The site on UPF0292 protein TV1259 from Thermoplasma posed a problem of mixed chemistry. Its largely helical surface set nonpolar side chains among arginines and glutamates, so a binder had to cover hydrocarbon while leaving nearby charges solvated or paired. Variants of a nanobody were compared at this site, each made from the best design so far. None was produced or assayed, and all structures and binding effects were computed. Residues were numbered sequentially along each chain, without an antibody numbering scheme.

Target sequence: MMRRYRRKNSSIPIIVEGRNDLASLRKLSFYGEIIVFNRGISITSFSDEISNKYREVIILTDFDNKGSFLKDRFYGYLTGMGVYVDLYLWNFIRKHVPIRTVEELPAEFEREVEKEIQM

Starting nanobody: QVQLVESGGGLVQPGGSLRLSCVASGFIFLPSIRIYMGWFRQAPGKEREGLSLINWNGPPRTSYSDSVKGRFTISRDNAKNTVYLQMNSLKPEDTAVYYCVAKIFDPFDVEYYWGQGTQVTVSS

Predicted complex (target, then binder):
């Protein structure tokens, strides 16, 4: 899953909530465009800016109640503006990875590696 | 793409020693990739058993199964793309096919690559 989305990110941007989320994805070798939500404007205005530049986006907000709400708002606005919104990665991580934030991904990966190398 | 080639197996008397080697090729290095190499064995009629692992990059970190701890030592030579298993105080119970393994972790995925295996026989 993550390998597929690293490849997809080479041409499709990922929207995250904060700079720490961006930094965490860079640690996981996501080298494509990552867009941090501009909290200085409304969700609607941000979505409009996105719709002017992109035909498809990946949403990767945090997995808590706030991040889920933001995900749903981005989905509604961007879809209504003709942008394809990819939620598969968000849903996969929420279901299979025991974290609440995107920032936690690198540390959780290290925990998974440590578990797998135990004899 | 990833290839592992073992050598160093053979026949040895109880109490003896052998050194296995595994030459690796085809690794892809990214900051997100974690590579561990090591050794498994399989005796006739038994399940494959993990023996030892070592990380490929960074300060060496090793792990050993209880069955070989204190008798077997894993090491690496990155310049030669090689991992070694020094096996001392060998017992008849150590008779098995020994496999080199590479565990490659790509965030939330793990892939295993195996060598062809080398026979170790401990017999009087």
């Amino acid at each position: 899953m993550m390998r597929r989305y690293r490849r997809k990110n080479s041409s499709i941007p990922i929207i995250v909530e904060g700079r720490n989320d961006l930094a965490s994805l860079r640690k996981l070798s996501f080298y494509g465009e990552i867009i941090v939500f501009n909290r200085g404007i409304s969700i609607t205005s941000f979505s409009d800016e996105i719709s002017n530049k992109y035909r498809e986006v990946i949403i990767l907000t945090d997995f808590d109640n706030k991040g889920s709400f933001l995900k749903d708002r981005f989905y509604g606005y961007l879809t209504g503006m003709g942008v394809y919104v990819d939620l598969y990665l968000w849903n996969f991580i929420r279901k299979h990875v025991p974290i609440r934030t995107v920032e936690e991904l690198p540390a959780e990966f290290e925990r998974e590696v440590e578990k797998e190398i135990q004899m | 793409q990833v290839q592992l080639v073992e050598s160093g197996g053979g026949l040895v008397q109880p109490g003896g020693s052998l050194r296995l080697s595994c030459v690796a090729s085809g690794f892809i290095f990214l900051p997100s990739i974690r590579i561990y190499m090591g050794w498994f064995r399989q005796a006739p009629g038994k399940e494959r058993e993990g023996l030892s692992l070592i990380n490929w990059n960074g300060p060496p970190r090793t792990s050993y199964s209880d069955s070989v701890k204190g008798r077997f030592t894993i090491s690496r030579d990155n310049a030669k793309n090689t991992v070694y298993l020094q096996m001392n105080s060998l017992k008849p119970e150590d008779t098995a096919v020994y496999y080199c393994v590479a565990k490659i972790f790509d965030p939330f995925d793990v892939e295993y690559y195996w060598g062809q295996g080398t026979q170790v026989t401990v017999s009087s």

## Trial 1: positions 105 and 109

Phe105→Pro + Asp109→Asn was predicted to destabilize the complex severely. In the binder's CDR3 loop, Phe105 had rested against target Phe109, Val113, Glu116 and Ile117, whereas Asp109 only grazed the target's N-terminus. The variant could not be placed reliably. Loss of the aromatic ring was the likelier cause, although the swaps were not separated here.

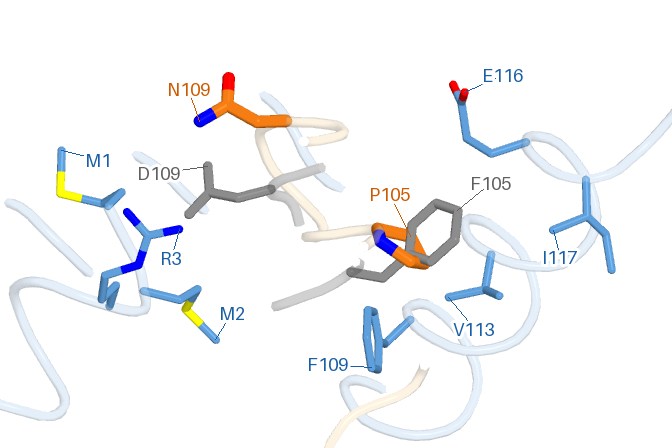
Phe105→Pro + Asp109→Asn laid onto the earlier pose near target Arg3, Phe109 and Val113, with old side chains gray, new ones orange and target residues blue. The close-ups each come from a single predicted structure, whose polar contacts are dashed; the description keeps to bonds found in a majority of the models.

## Trial 2: positions 31 and 111

Pro31→Val + Glu111→Asp left the modelled interaction essentially unchanged and was not kept. Valine in CDR1, like proline, merely brushed target Ser29 and Tyr31. In CDR3, the shorter aspartate preserved the salt bridge to target Arg3.

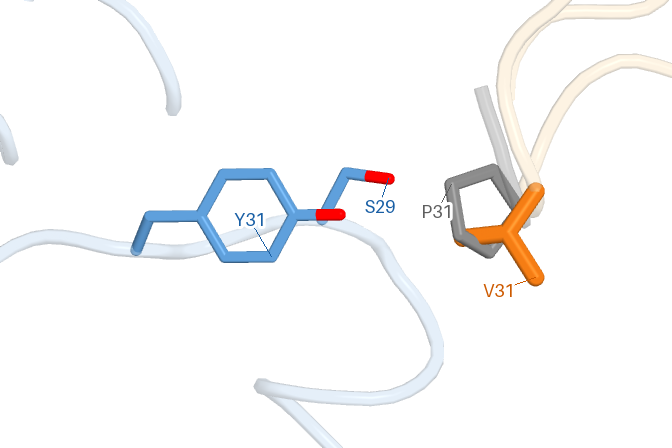
Pro31→Val beside target Ser29 and Tyr31.

## Trial 3: positions 107 and 109

With Pro107→Gln + Asp109→Ile, the modelled interaction became much weaker. The binder's Pro107 had lain against target Met2, Leu28 and Phe109, and no dependable pose emerged for the variant. A polar amide plausibly suited these nonpolar neighbours poorly, though the second swap may have contributed.

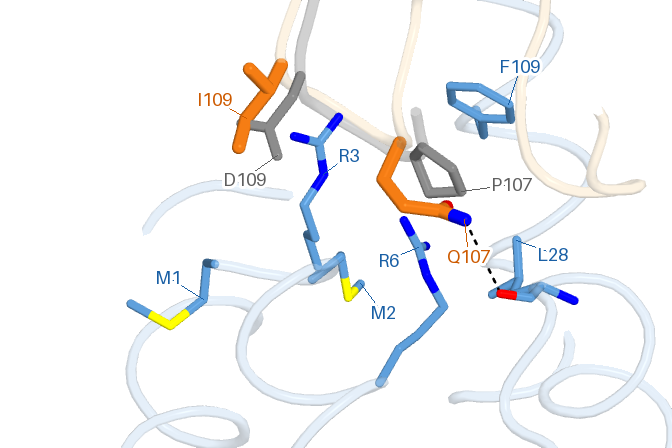
Pro107→Gln + Asp109→Ile with target Met2, Arg3, Leu28 and Phe109.

## Trial 4: position 108

Phe108→Lys was expected to hurt binding greatly. This CDR3 ring had nestled among target Met2, Val97, Leu105, Glu108, Phe109 and Glu112. The lysine variant had no well-defined pose, suggesting that a positive charge near the glutamates could not replace nonpolar packing.

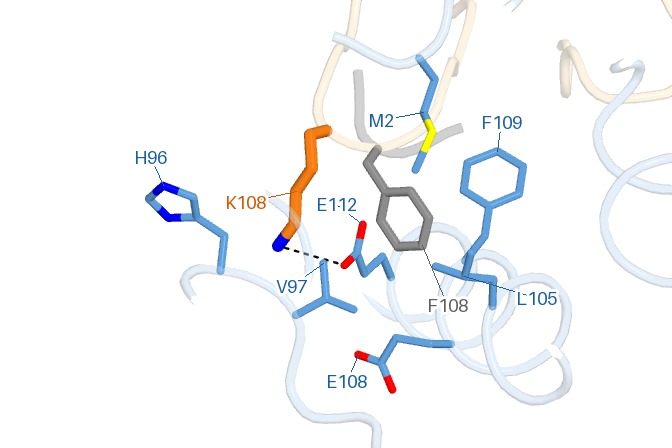
Phe108→Lys among target Met2, Val97, Leu105, Glu108 and Glu112.

## Trial 5: positions 32 and 107

Ser32→Gly + Pro107→Ala was predicted to impair binding. Ser32 in CDR1 had touched target Leu28 and hydrogen-bonded to Ser29, while the binder's Pro107 had also met Leu28. Both swaps removed side-chain atoms and probably loosened their loops, but the resulting pose was uncertain and neither could be blamed alone.

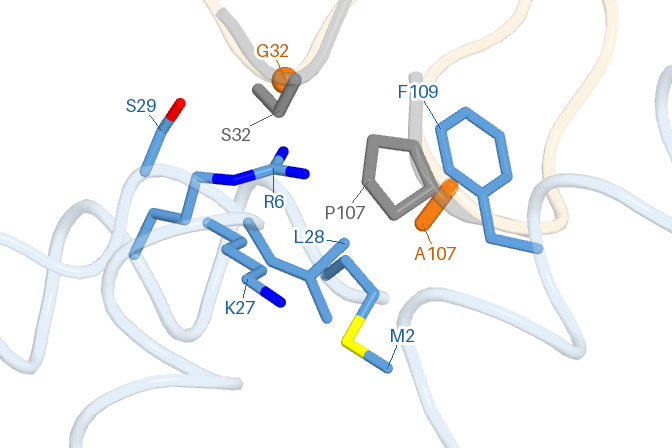
Ser32→Gly + Pro107→Ala near target Met2, Leu28, Ser29 and Phe109.

## Trial 6: position 108

Phe108→Arg made the modelled interaction far weaker. As with lysine, no reliable arrangement replaced the ring's contacts around target Val97 and Leu105. Arginine's guanidinium is flat but costly to strip of water, which supported the inference that this position needed a hydrophobic group.

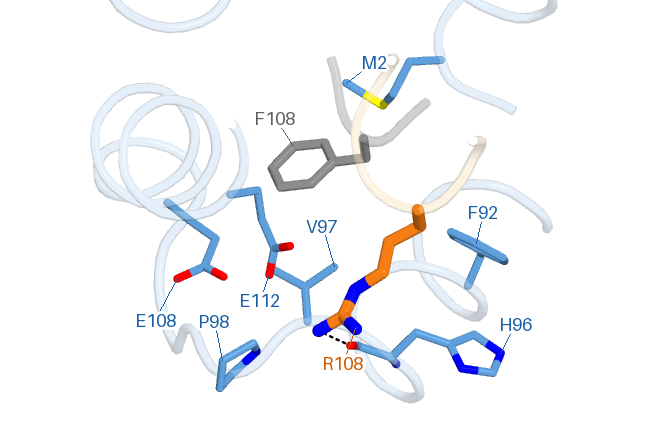
Phe108→Arg with target Phe92, Val97, Glu108 and Glu112.

## Trial 7: positions 111 and 112

Glu111→Pro + Tyr112→Pro was predicted to impair binding sharply. The swaps removed the side chains that had formed a salt bridge to target Arg3 and a hydrogen bond to target Glu116. Consecutive prolines restrict the backbone and may have distorted CDR3, but the model was too uncertain to show this.

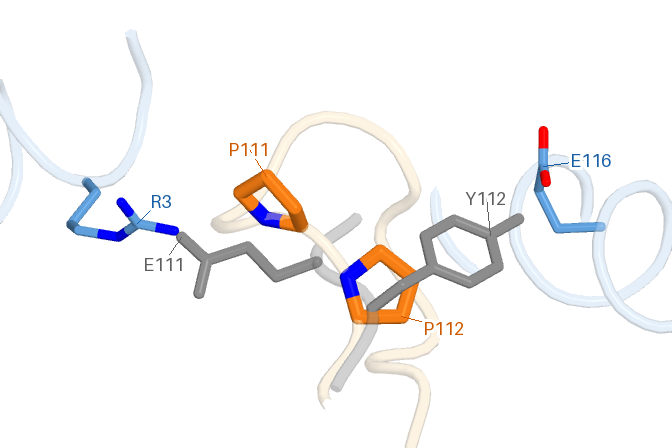
Glu111→Pro + Tyr112→Pro laid onto the earlier pose beside target Arg3 and Glu116.

## Trial 8: position 105

A large destabilization of the complex was predicted for Phe105→Asn. Without the ring that had covered target Phe109, Val113 and Ile117, the binder could not be positioned with confidence. This single swap isolated position 105, where a small polar amide apparently could not substitute for a broad nonpolar face.

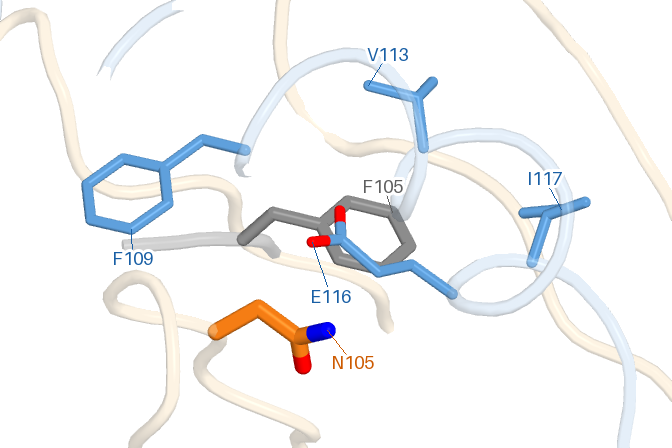
Phe105→Asn against target Phe109, Val113, Glu116 and Ile117.

## Trial 9: positions 107 and 109

Pro107→Ile + Asp109→Glu was predicted to improve binding greatly, and the variant replaced the start as the best design so far. Ile107 kept proline's contacts with target Met2 and Phe109 but reached Leu105 instead of Leu28, while the binder's Glu109 stayed peripheral.

The neighbouring binder residue Phe108 gained contacts with target Met1, Phe92 and Ile93 and gave up those with Glu108 and Phe109. Binder Asp106 lost its salt bridge to target Arg3. Better nonpolar packing probably outweighed these losses, although this trial alone could not apportion the credit.

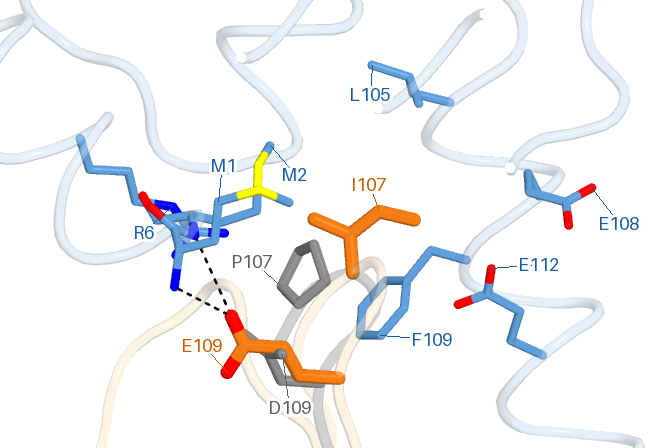
Pro107→Ile + Asp109→Glu with target Met1, Met2, Leu105 and Phe109.

## Trial 10: position 107

After Ile107→Pro, the modelled interaction became much weaker. Proline again met target Leu28 in place of Leu105. Binder Phe108 traded target Met1 and Phe92 for Glu108 and Glu112, and binder Phe105 lost target Ile117. Because the binder's Glu109 remained, this reversal isolated the value of isoleucine, which seemed to help seat both nearby rings.

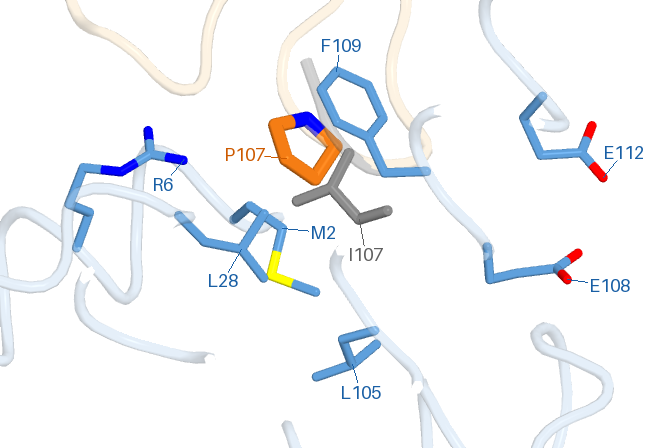
Ile107→Pro among target Met2, Leu28, Leu105 and Phe109.

## Trial 11: position 34

Arg34→His was expected to hurt binding badly. The CDR1 arginine had lain along target Phe109 and Val113 while forming a salt bridge with Glu110. Histidine, shorter and mostly neutral, probably could not fill both roles, and the variant gave no trustworthy pose.

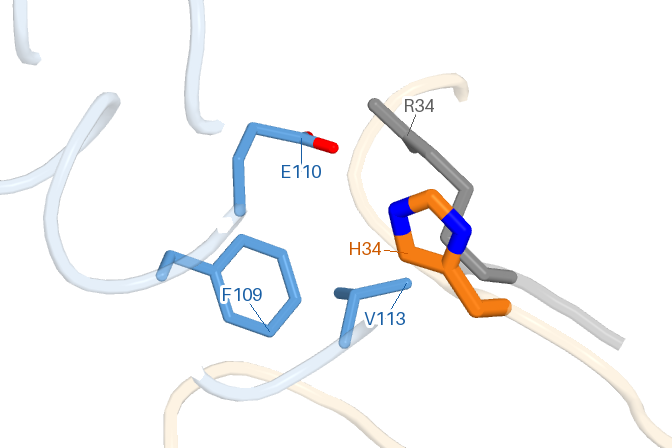
Arg34→His beside target Phe109, Glu110 and Val113.

## Trial 12: positions 61 and 105

Arg61→Lys + Phe105→Tyr was predicted to destabilize the complex strongly. Arg61 in CDR2 had paired with target Glu114 in the starting model, and binder Phe105 had covered the helix around target Val113. The new geometry was unresolved. Burial of tyrosine's hydroxyl or lysine's shorter reach could each have been responsible, despite the conservative look of both swaps.

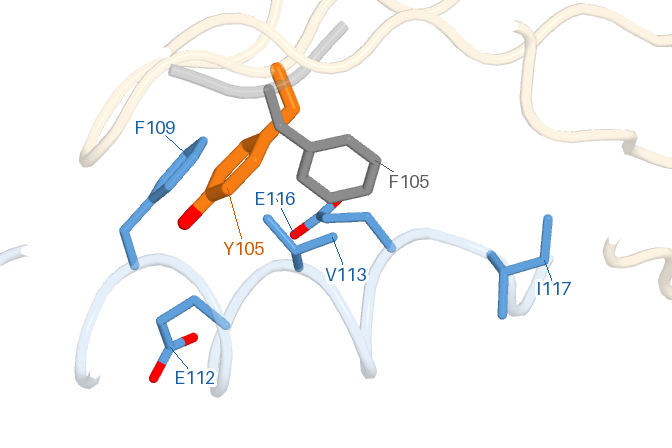
Phe105→Tyr with target Phe109, Glu112, Val113, Glu116 and Ile117.

## Trial 13: position 110

Val110→Ile was expected neither to help nor to hurt appreciably, and valine was retained. It had made no consistent target contact, whereas isoleucine reached target Glu116. Touching this charged residue with a little more hydrocarbon seemed to offer no real benefit.

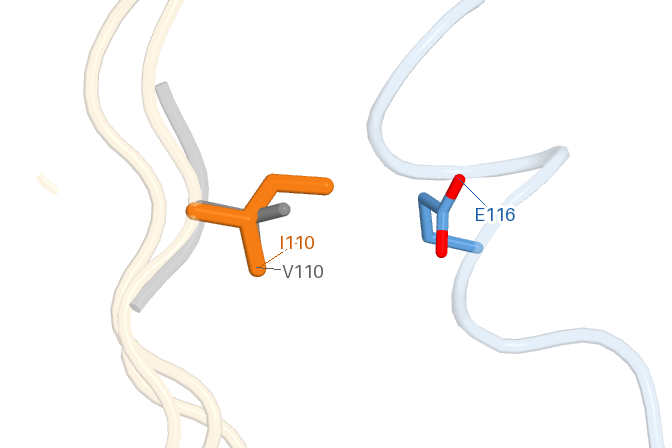
Val110→Ile next to target Glu116.

## Trial 14: position 112

Tyr112→Asp was predicted to stabilize the complex and was carried forward. Tyrosine's hydrogen bond to target Glu116 gave way to a close approach of two negative charges. Binder Lys103 lost its hydrogen bond to the backbone of that glutamate, while framework Ser65 gained contact with target Met119. These mostly unfavourable changes did not explain the improvement.

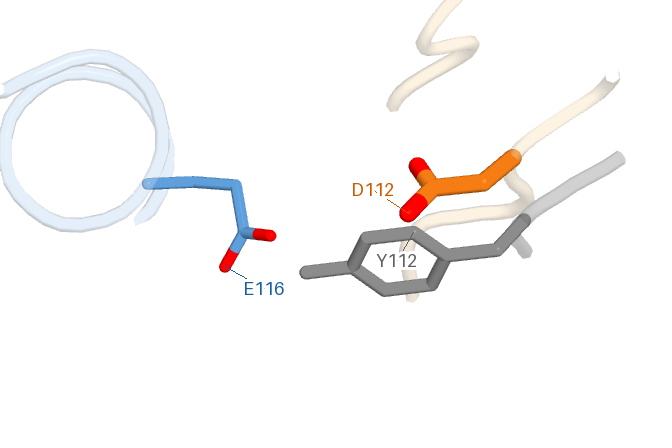
Tyr112→Asp next to target Glu116.

## Trial 15: position 107

Ile107→Trp greatly weakened the modelled interaction. Tryptophan kept target Met2 and Leu105 and added Leu28 and Phe30, but lost Phe109. Binder Ser32 gained hydrogen bonds to target Arg6 and Ser29, yet binder Ser63, Ser65 and Phe108 parted from target Ile117, Met119 and Met1, respectively. The bulky indole probably shifted the nanobody at the expense of contacts elsewhere.

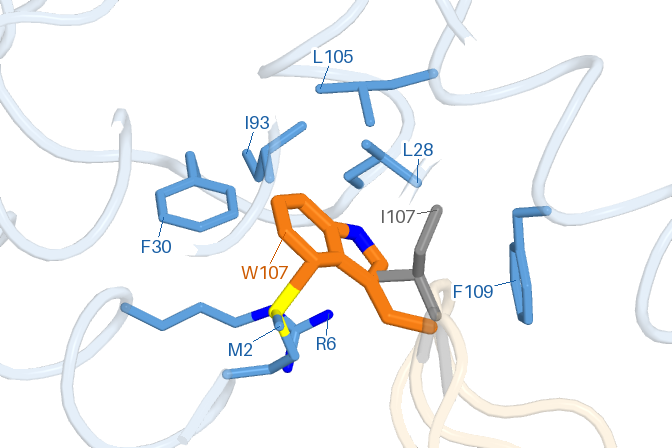
Ile107→Trp among target Met2, Leu28, Phe30, Leu105 and Phe109.

## The resulting design and the site's preferences

The best design overall came from trial 14. It carried Pro107→Ile + Asp109→Glu + Tyr112→Asp and was predicted to bind far better than the start.

Final sequence: QVQLVESGGGLVQPGGSLRLSCVASGFIFLPSIRIYMGWFRQAPGKEREGLSLINWNGPPRTSYSDSVKGRFTISRDNAKNTVYLQMNSLKPEDTAVYYCVAKIFDIFEVEDYWGQGTQVTVSS

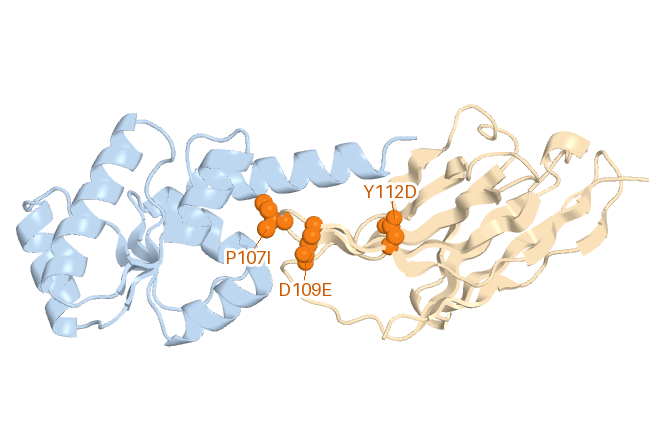
The whole final complex, with the target pale blue, the binder pale orange and the side chains that differ from the start as orange spheres.

The predictions favoured a hydrophobic CDR3 core. Binder Phe105 lay across target Phe109, Val113 and Ile117, binder Ile107 met target Met2, Leu105 and Phe109, and binder Phe108 reached target Phe92, Ile93 and Val97. Beside this core, they favoured a long, positively charged arginine at binder position 34, paired with target Glu110. The final model also held salt bridges from binder Lys103 and Asp106 to target Glu116 and Arg6, respectively, though neither position was varied. Aspartate was preferred to tyrosine at binder position 112 for unclear reasons, and modest swaps at 31, 110 and 111 made little difference.

The binder changes to avoid, by these predictions, were a small polar residue at 105, positive charge at 108, histidine at 34 and paired prolines at 111 and 112. At position 107, the site favoured a medium-sized, branched nonpolar side chain over either compact proline or bulky tryptophan.